The target was a DUF6920 family protein from Cyanophyceae.

Target sequence: GEGSLHASLLGLFTVADVRGTPEAAQGELLRFFAEMPWYPTALLPSQGVRWEAIDNTSAHAAVTDGATTVSLMFRFNPEGTIETMRAEARYRDKLTAMPWSGRFWDYSTRNGMLIPLQGEVGWEYPDGIRLYYKGKVTEINYEFAT

Starting minibinder sequence: MRMRVTMKLEVELFDEDEPEPYRVPVDVVVDIDIDDDGRITEVRRIVKAKAGRPMKKPIRLGF

Folding the sequences together gives this model.
Amino acid sequence: GEGSLHASLLGLFTVADVRGTPEAAQGELLRFFAEMPWYPTALLPSQGVRWEAIDNTSAHAAVTDGATTVSLMFRFNPEGTIETMRAEARYRDKLTAMPWSGRFWDYSTRNGMLIPLQGEVGWEYPDGIRLYYKGKVTEINYEFAT
Amino acid sequence: MRMRVTMKLEVELFDEDEPEPYRVPVDVVVDIDIDDDGRITEVRRIVKAKAGRPMKKPIRLGF
């Protein structure tokens, strides 16, 4: 298969994969965009990411892929690394969009790149965030080829 | 150009219906193709995981 998105699953575990709708495309682009702290060389000016400063420690950023445009609000640590990210509305299913946010911490240099070794995300409810994912990187490696 | 990111993670997945998170070791490979102008042209992600206990519903192993 050429040009397709590949997902593979070892047999202890089931993943639902919903594709082909504008809502799914929005959710996946937001996910990729929020994962940028782990892909720093994939980055930002060459992809046409459009930045708008909010204040000294936060900014909106938008990216377009085909017909899909998404934006995130990033907050930055004093040293310039990303502390948090937030989407005002991300589709979690075809009928429901909710605020979505995450945190990154435990920054460390790996292969010459300063990256967060821990991150978490959740959905914002009126009474607070409800996390559904927390990840801790125990190994990471970057390889480049032409 | 291609950038390949290979990660091993310890993932916790929280379900409102369960008192304990699912703790899942995860291997991730992401291939990012970049053209001569520096633009990303394709992203391919492969995720392999081993769950410690059976899960009743599909879950996402990432954001």
């Amino acid at each position: 298969g050429e040009g397709s998105l590949h997902a593979s699953l070892l047999g202890l575990f089931t993943v639902a994969d919903v594709r082909g709708t504008p809502e799914a495309a929005q959710g996946e682009l937001l996910r990729f965009f929020a994962e940028m702290p782990w892909y720093p060389t994939a980055l930002l000016p060459s992809q046409g990411v459009r930045w708008e400063a909010i204040d000294n420690t936060s900014a909106h950023a938008a990216v377009t892929d085909g017909a899909t445009t998404v934006s995130l609000m990033f907050r930055f640590n004093p040293e310039g690394t990303i502390e948090t990210m937030r989407a005002e509305a991300r589709y979690r299913d075809k009928l429901t969009a909710m605020p979505w946010s995450g945190r990154f911490w435990d920054y460390s240099t790996r292969n010459g790149m300063l990256i967060p070794l821990q991150g978490e995300v959740g959905w914002e409810y009126p009474d607070g965030i409800r996390l559904y994912y927390k990840g801790k990187v125990t190994e990471i490696n970057y390889e480049f080829a032409t | 150009m291609r950038m390949r990111v290979t990660m091993k993670l310890e993932v916790e997945l929280f379900d409102e219906d369960e008192p304990e998170p699912y703790r899942v070791p995860v291997d991730v490979v992401v291939d990012i193709d970049i053209d001569d102008d520096g633009r990303i042209t394709e992203v391919r992600r492969i995720v392999k995981a081993k769950a410690g206990r059976p899960m009743k519903k599909p879950i996402r192993l990432g954001f």

All structures here were computed rather than measured, and every verdict on binding is a prediction drawn from a modeled interface.

## Candidate 1: K50I and F63W

K50I with F63W, compared with the parent sequence (here the starting design), was predicted to preserve affinity. Binder position 50 made no lasting contact as either residue. The binder's terminal Phe63 had nestled among target residues including Trp38, Trp100, Phe104 and Tyr133, whereas Trp63 kept only a backbone hydrogen bond to target Arg90, and the binder repositioned. The larger ring may not have fitted, but the contacts did not explain why this cost so little. Neither swap was kept.

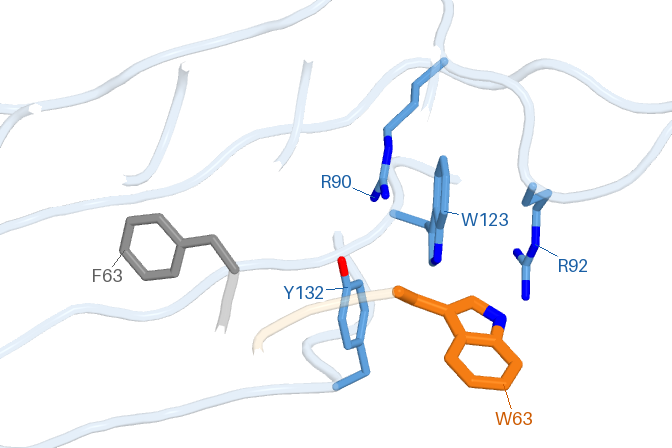
F63W near target Arg90, Trp123 and Tyr132, with the old binder overlaid on the new pose, the old side chain gray, the new one orange and target residues blue. Throughout, dashed lines are the polar contacts of just the one model drawn; only those that persist from model to model count as bonds in the text.

## Candidate 2: R39F and R44F

Versus the parent sequence, R39F with R44F bound about equally well in the model. In a binder loop, Arg39 had only grazed target Ser46 and Gln47, while Phe39 rested against Gln47. On the binder's third strand, Phe44 lost the contact Arg44 had made with target His6. The gain and loss may have canceled, or both may have been minor. The parent stayed.

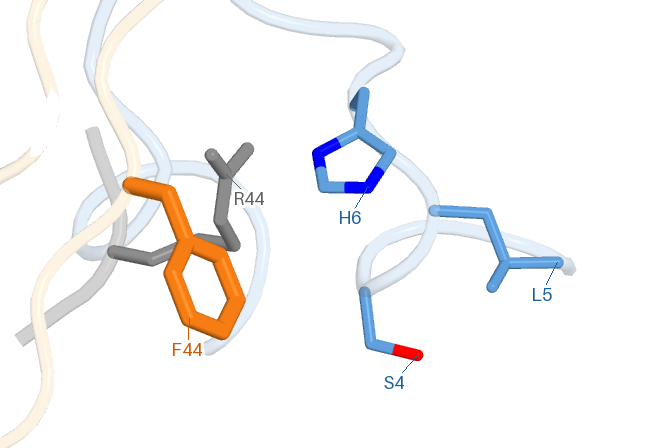
R44F beside target Ser4, Leu5 and His6.

## Candidate 3: I59V and L61G

Given I59V and L61G, the variant was expected to roughly equal the parent sequence in binding. In the binder's tail, Val59 reached target Tyr132, which Ile59 had not. Leu61 had brushed target Tyr133, whereas Gly61 made backbone hydrogen bonds to target Arg90 and Tyr132, perhaps helped by glycine's flexibility. Binder Arg60 gained a backbone hydrogen bond to target Trp123 but lost its salt bridge to Glu28. The rearrangement brought no net benefit and was dropped.

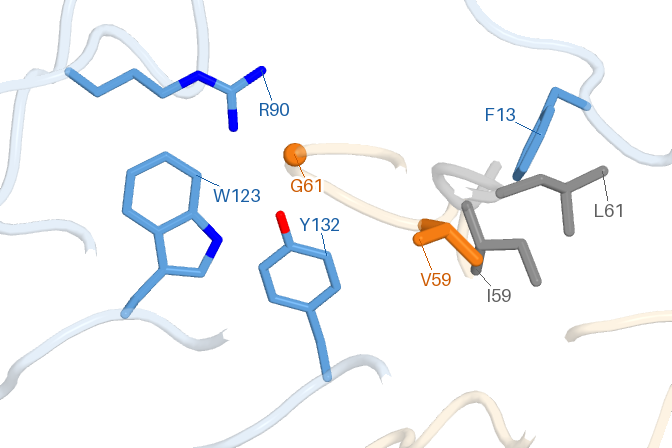
L61G and I59V near target Arg90, Trp123 and Tyr132, with the old binder overlaid on the new pose.

## Candidate 4: V30M and P58V

The V30M and P58V variant was predicted to bind about as tightly as the parent sequence. On the binder's second strand, Met30 leaned on target Tyr39 just as Val30 had, so the longer hydrophobic chain found no new partner. Binder position 58 had no persistent contact before or after. The parent was retained.

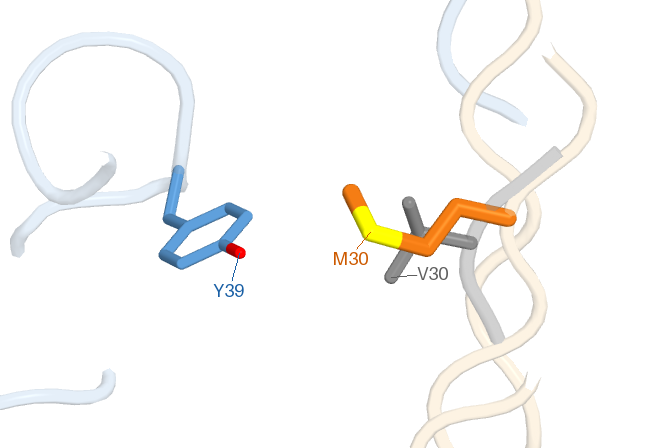
V30M next to target Tyr39.

## Candidate 5: T6R and E12V

T6R with E12V was predicted to leave affinity near that of the parent sequence. Both positions lay on the binder's first strand, which paired with a target strand, and their backbone hydrogen bonds to target Asn141 and Lys134, respectively, survived. Such bonds depend little on the side chain, which probably explained the tolerance. Arg6 added a salt bridge to target Glu143, but exposed ion pairs compete with water and often contribute little. Neither swap was adopted.

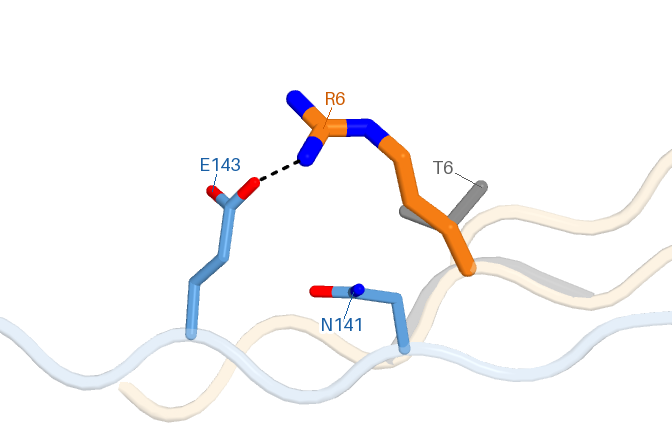
T6R with target Asn141 and Glu143.

## Candidate 6: L13I and R39M

In the model, L13I with R39M bound about as well as the parent sequence. Binder Ile13, like Leu13, only skimmed target Tyr132 and Tyr133. Binder Met39 lay against target Gln47 more closely than arginine had, echoing Phe39. A nonpolar contact with this polar residue seemed to be worth little, and the parent stayed.

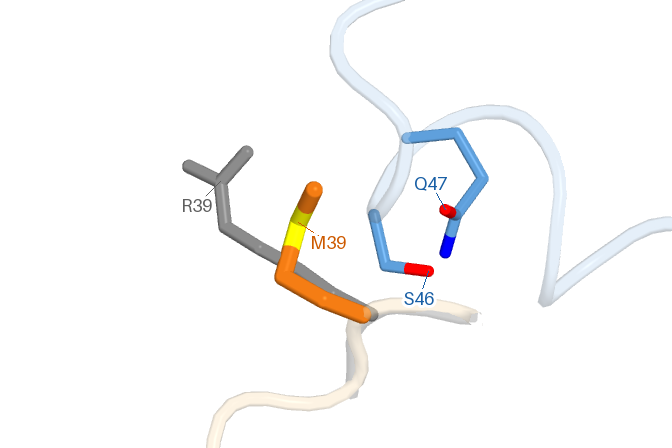
R39M beside target Ser46 and Gln47.

## Candidate 7: L61V and F63L

With L61V and F63L, the variant was expected to match the parent sequence in binding. Binder position 61 remained at the fringe of the interface. Binder Leu63 kept most of phenylalanine's neighbors, including target Trp38, Trp100, Phe104, Val121 and Tyr133, but lost the Arg31 contact and the backbone hydrogen bonds to Arg90 and Tyr132. This largely aromatic pocket apparently did not require a ring. The swaps were not kept.

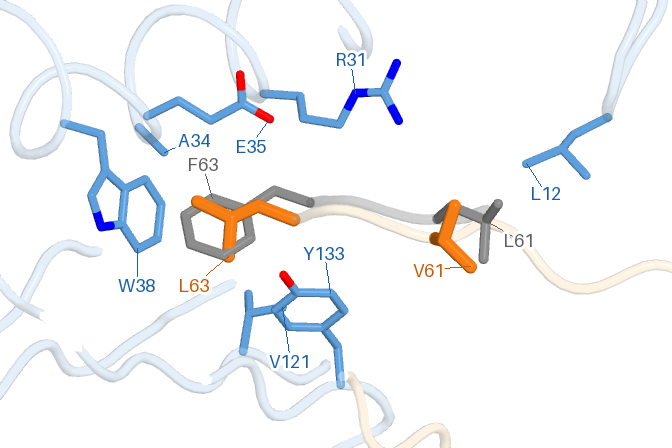
F63L and L61V among target Arg31, Glu35, Trp38, Val121 and Tyr133.

## Candidate 8: E10Q and E42R

The E10Q and E42R variant was modeled to hold the target about as tightly as the parent sequence. Binder Gln10 maintained the backbone pairing that Glu10 had made with target Lys136, and binder position 42 had no regular partner with either charge. Neither glutamate had formed a salt bridge to the target, so there was probably little to lose. The parent stayed.

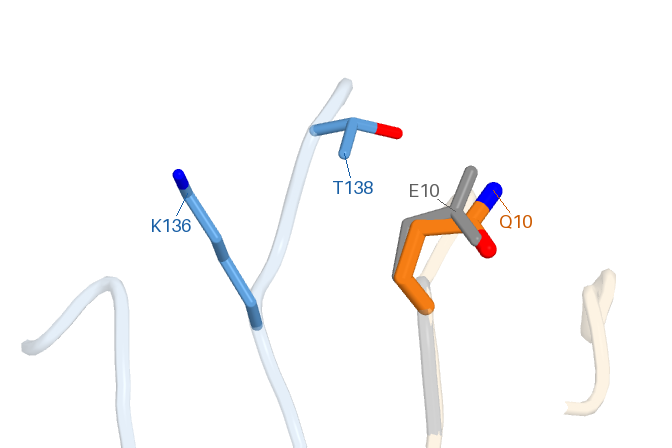
E10Q near target Lys136 and Thr138.

## Candidate 9: M7R and L9T

M7R with L9T, compared with the parent sequence, was predicted to enhance affinity. On the binder's first strand, Met7 had contacted only target Ile140. Arg7 kept that contact, lay against Trp38 and formed a salt bridge with Glu35 on a target helix. Arginine plausibly suited the site because its long stem can cover nonpolar surface while its charged tip reaches an acid.

Binder Thr9, whose branched side chain favors strands, kept leucine's contact with target Val137 and added Lys136. Neither swap was tested alone, so the credit could not be divided. This candidate became the parent sequence.

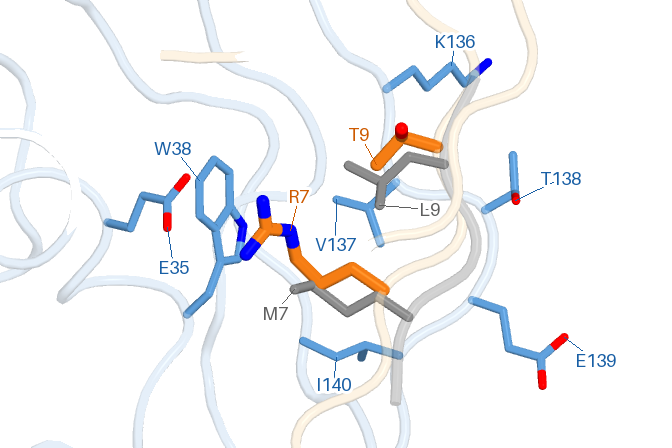
M7R and L9T with target Glu35, Trp38, Lys136, Val137 and Ile140.

## Candidate 10: G38F and E42I

Versus the new parent sequence, G38F with E42I bound worse in the model. Binder Phe38 kept glycine's backbone hydrogen bond to target Gln47. Binder Ile42 met target Phe32, where Glu42 had only grazed Leu12. However, binder Met3 and Ile34 both lost touch with target Leu43. Replacing a loop glycine may have strained the backbone, although the two effects were not separated. Both swaps were discarded.

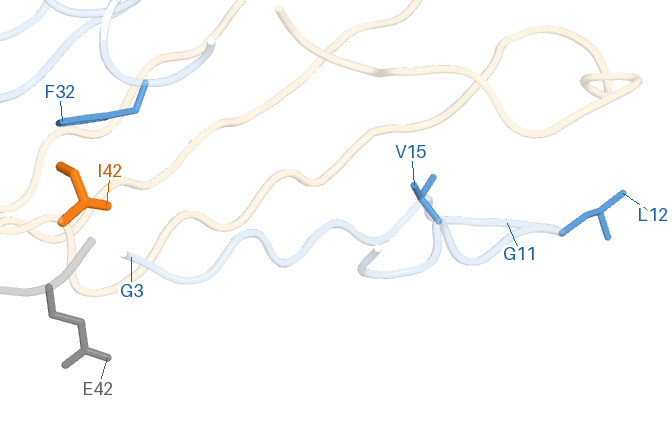
E42I near target Leu12, Val15 and Phe32.

## Candidate 11: M3L and V11A

Given M3L and V11A, the variant was expected to surpass the parent sequence in binding. Binder Leu3 retained methionine's contacts with target Pro40 and Phe144 but not Leu43. Binder Ala11 still touched target Tyr133, as valine had, and binder Leu13 and Phe14 now joined it there, while Arg7 reached target Val137. A smaller residue at position 11 may have let the strand settle closer, though the paired swaps left this unproven. Both were carried forward into a new parent sequence.

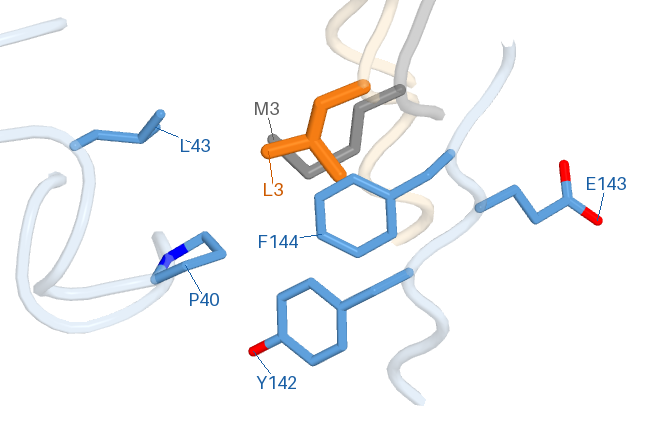
M3L beside target Pro40, Leu43 and Phe144.

## Candidate 12: E12L and R45M

The E12L and R45M variant was predicted to bind about as tightly as the parent sequence. Binder Leu12 kept the backbone pairing with target Lys134 and also rested against it. Binder Arg45 had bridged to target Glu35 while sitting near the positive Arg31. Met45 gave up both the attraction and the repulsion, touched target Ala7 and Arg31, and paired its backbone with His6 as the binder shifted. These changes may have balanced, and the parent stayed.

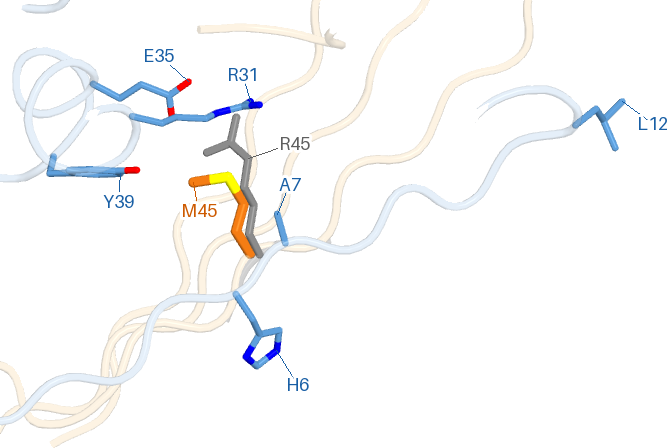
R45M among target His6, Ala7, Arg31 and Glu35.

## Candidate 13: F14N and R39K

F14N with R39K was predicted to preserve the affinity of the parent sequence. Binder Phe14 had stretched along target Leu131 through Lys134, whereas Asn14 touched only Tyr132 and kept the backbone pairing with it. Binder Lys39 remained as peripheral as arginine. The backbone bond at position 14 thus seemed to matter more than the ring. Neither swap was adopted.

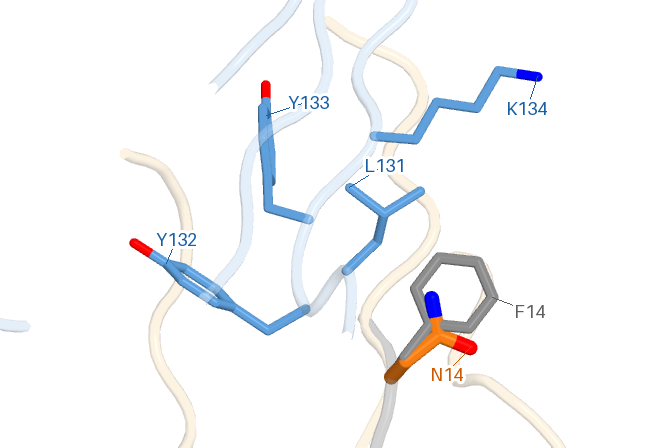
F14N along target Leu131, Tyr132, Tyr133 and Lys134.

## Candidate 14: E42G and I46V

Set against the parent sequence, E42G with I46V bound about equally well in the model. On the binder's third strand, position 42 had no sustained contact before or after, and Val46 only brushed target Thr14 and Val15, where Ile46 had no stable partner. Little changed at the interface, and the parent was retained.

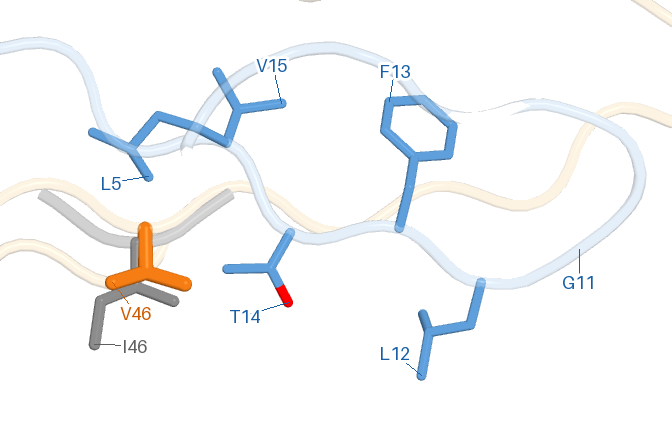
I46V near target Thr14 and Val15.

## Candidate 15: R7E and R45L

Given R7E and R45L, the variant was expected to fall far short of the parent sequence in binding. It could not be placed reliably on the target, so its contacts were unknown. The swaps removed both binder arginines that had bridged to target Glu35, and Glu7 would have brought a negative charge toward that acid. Since Met45 had been tolerated, the charge reversal was the likelier cause, though losing both bridges could also have mattered. The swaps were discarded.

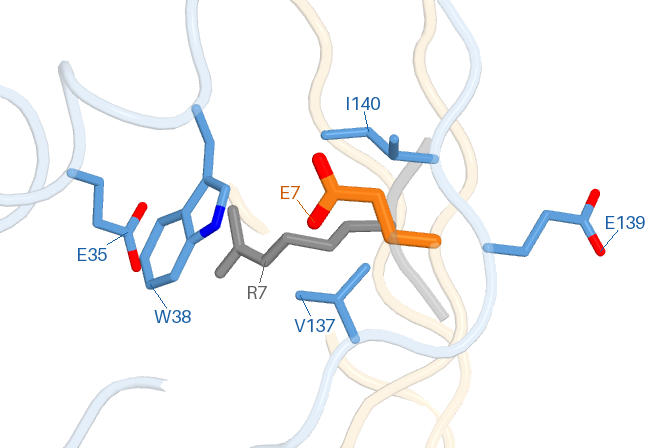
R7E near target Glu35, Trp38 and Ile140, with the variant overlaid on the earlier design's pose.

## Candidate 16: R7Q and A11V

The R7Q and A11V variant was predicted to bind less tightly than the parent sequence. Binder Gln7 kept target Val137 and Ile140 and found Leu10, but lost the Glu35 salt bridge and the Trp38 contact. Binder Val11 still met target Tyr133, yet the binder moved and its Phe14 left target Leu131 and Tyr133. Both the missing charge and the restored bulk could have contributed. The parent stayed.

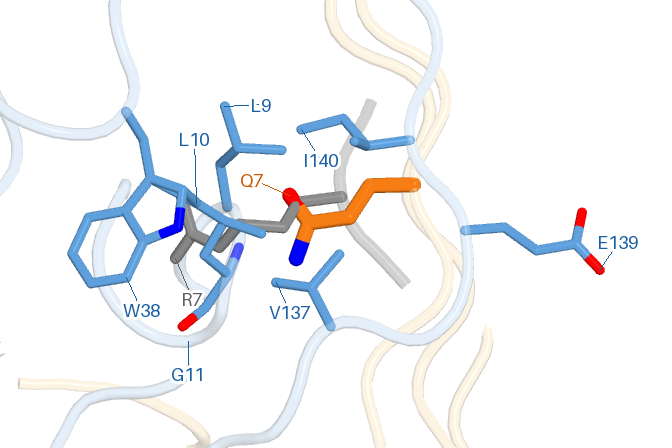
R7Q near target Leu10, Trp38, Val137 and Ile140.

## Candidate 17: R2I and L3M

R2I with L3M, compared with the parent sequence, was predicted to preserve affinity. Binder Ile2 kept arginine's backbone pairing with target Ala145. Binder Met3 regained target Leu43 alongside Pro40 and Phe144. That methionine served about as well as leucine suggested that V11A had supplied most of the gain in candidate 11, although R2I clouded the comparison. Neither swap was kept.

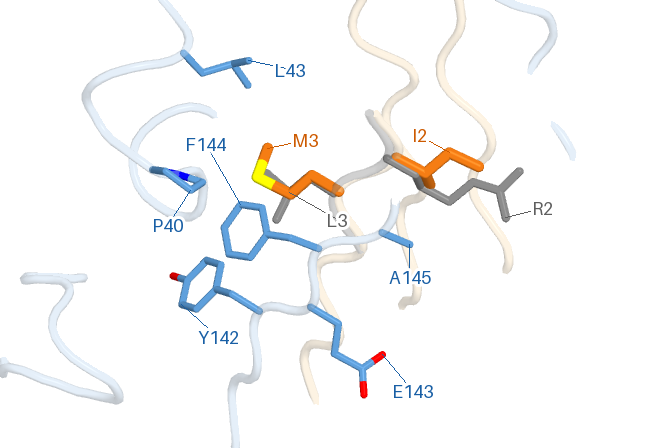
L3M and R2I with target Pro40, Leu43, Phe144 and Ala145.

## Candidate 18: A11E and E16R

Versus the parent sequence, A11E with E16R bound far worse in the model. Binder Glu11 still contacted target Tyr133, but put a larger, charged group where a methyl had been. In the adjoining binder loop, Glu16 had formed a salt bridge with target Arg130, whereas Arg16 set two positive charges side by side. The binder was displaced, and its Arg7 lost target Val137. Either swap could have done the damage, and both were discarded.

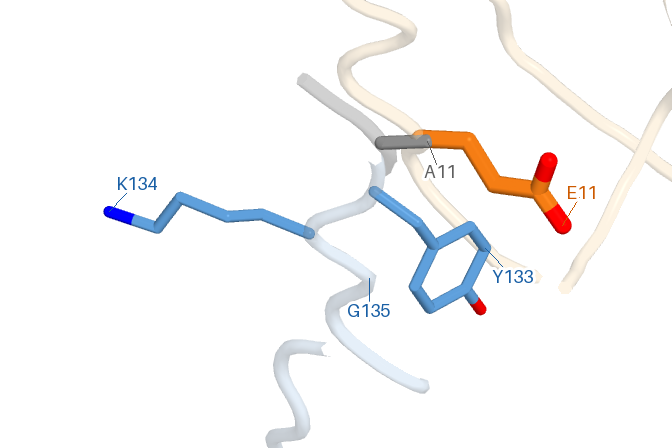
A11E beside target Tyr133, Lys134 and Gly135.

## What the predictions favor

The best design overall was candidate 11, which carried M3L, M7R, L9T and V11A. It was predicted to bind better than the starting design, with a confidently modeled interface.

Final sequence: MRLRVTRKTEAELFDEDEPEPYRVPVDVVVDIDIDDDGRITEVRRIVKAKAGRPMKKPIRLGF

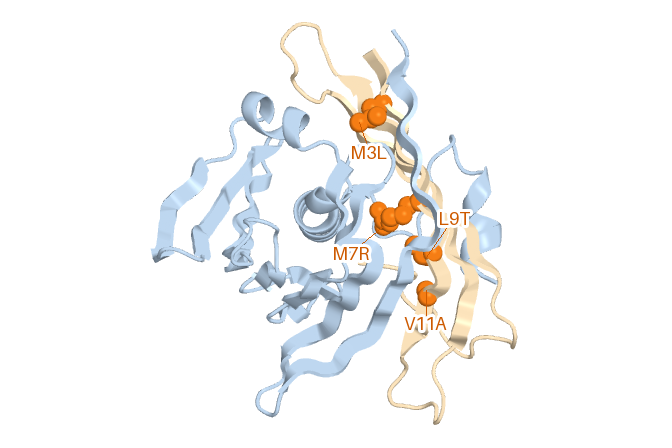
The final complex, with the target pale blue, the binder pale orange and the side chains that differ from the start as orange spheres.

The predictions favored a binder whose first strand paired with the target from Tyr132 to Ala145, through backbone bonds at the even positions from 2 to 14. Those tested accepted quite different side chains. The odd positions appeared more selective: leucine or methionine at 3 against target Pro40 and Phe144, arginine at 7 against Glu35 and Trp38, threonine at 9 against Val137, and a small alanine at 11 against Tyr133. Binder Val5, against target Tyr39, was never varied.

Beyond the strand, the preferred design kept an acid at binder position 16 facing target Arg130 and a glycine at 38. Phenylalanine or leucine at 63 filled the target's aromatic pocket, though its weight in predicted binding remained unclear.

The changes to avoid, each seen only in a paired swap, were loss or reversal of the charge at binder position 7, bulk or charge at 11, a positive residue at 16, and phenylalanine at 38 together with isoleucine at 42. Extra contacts at the rim of the interface brought little predicted benefit.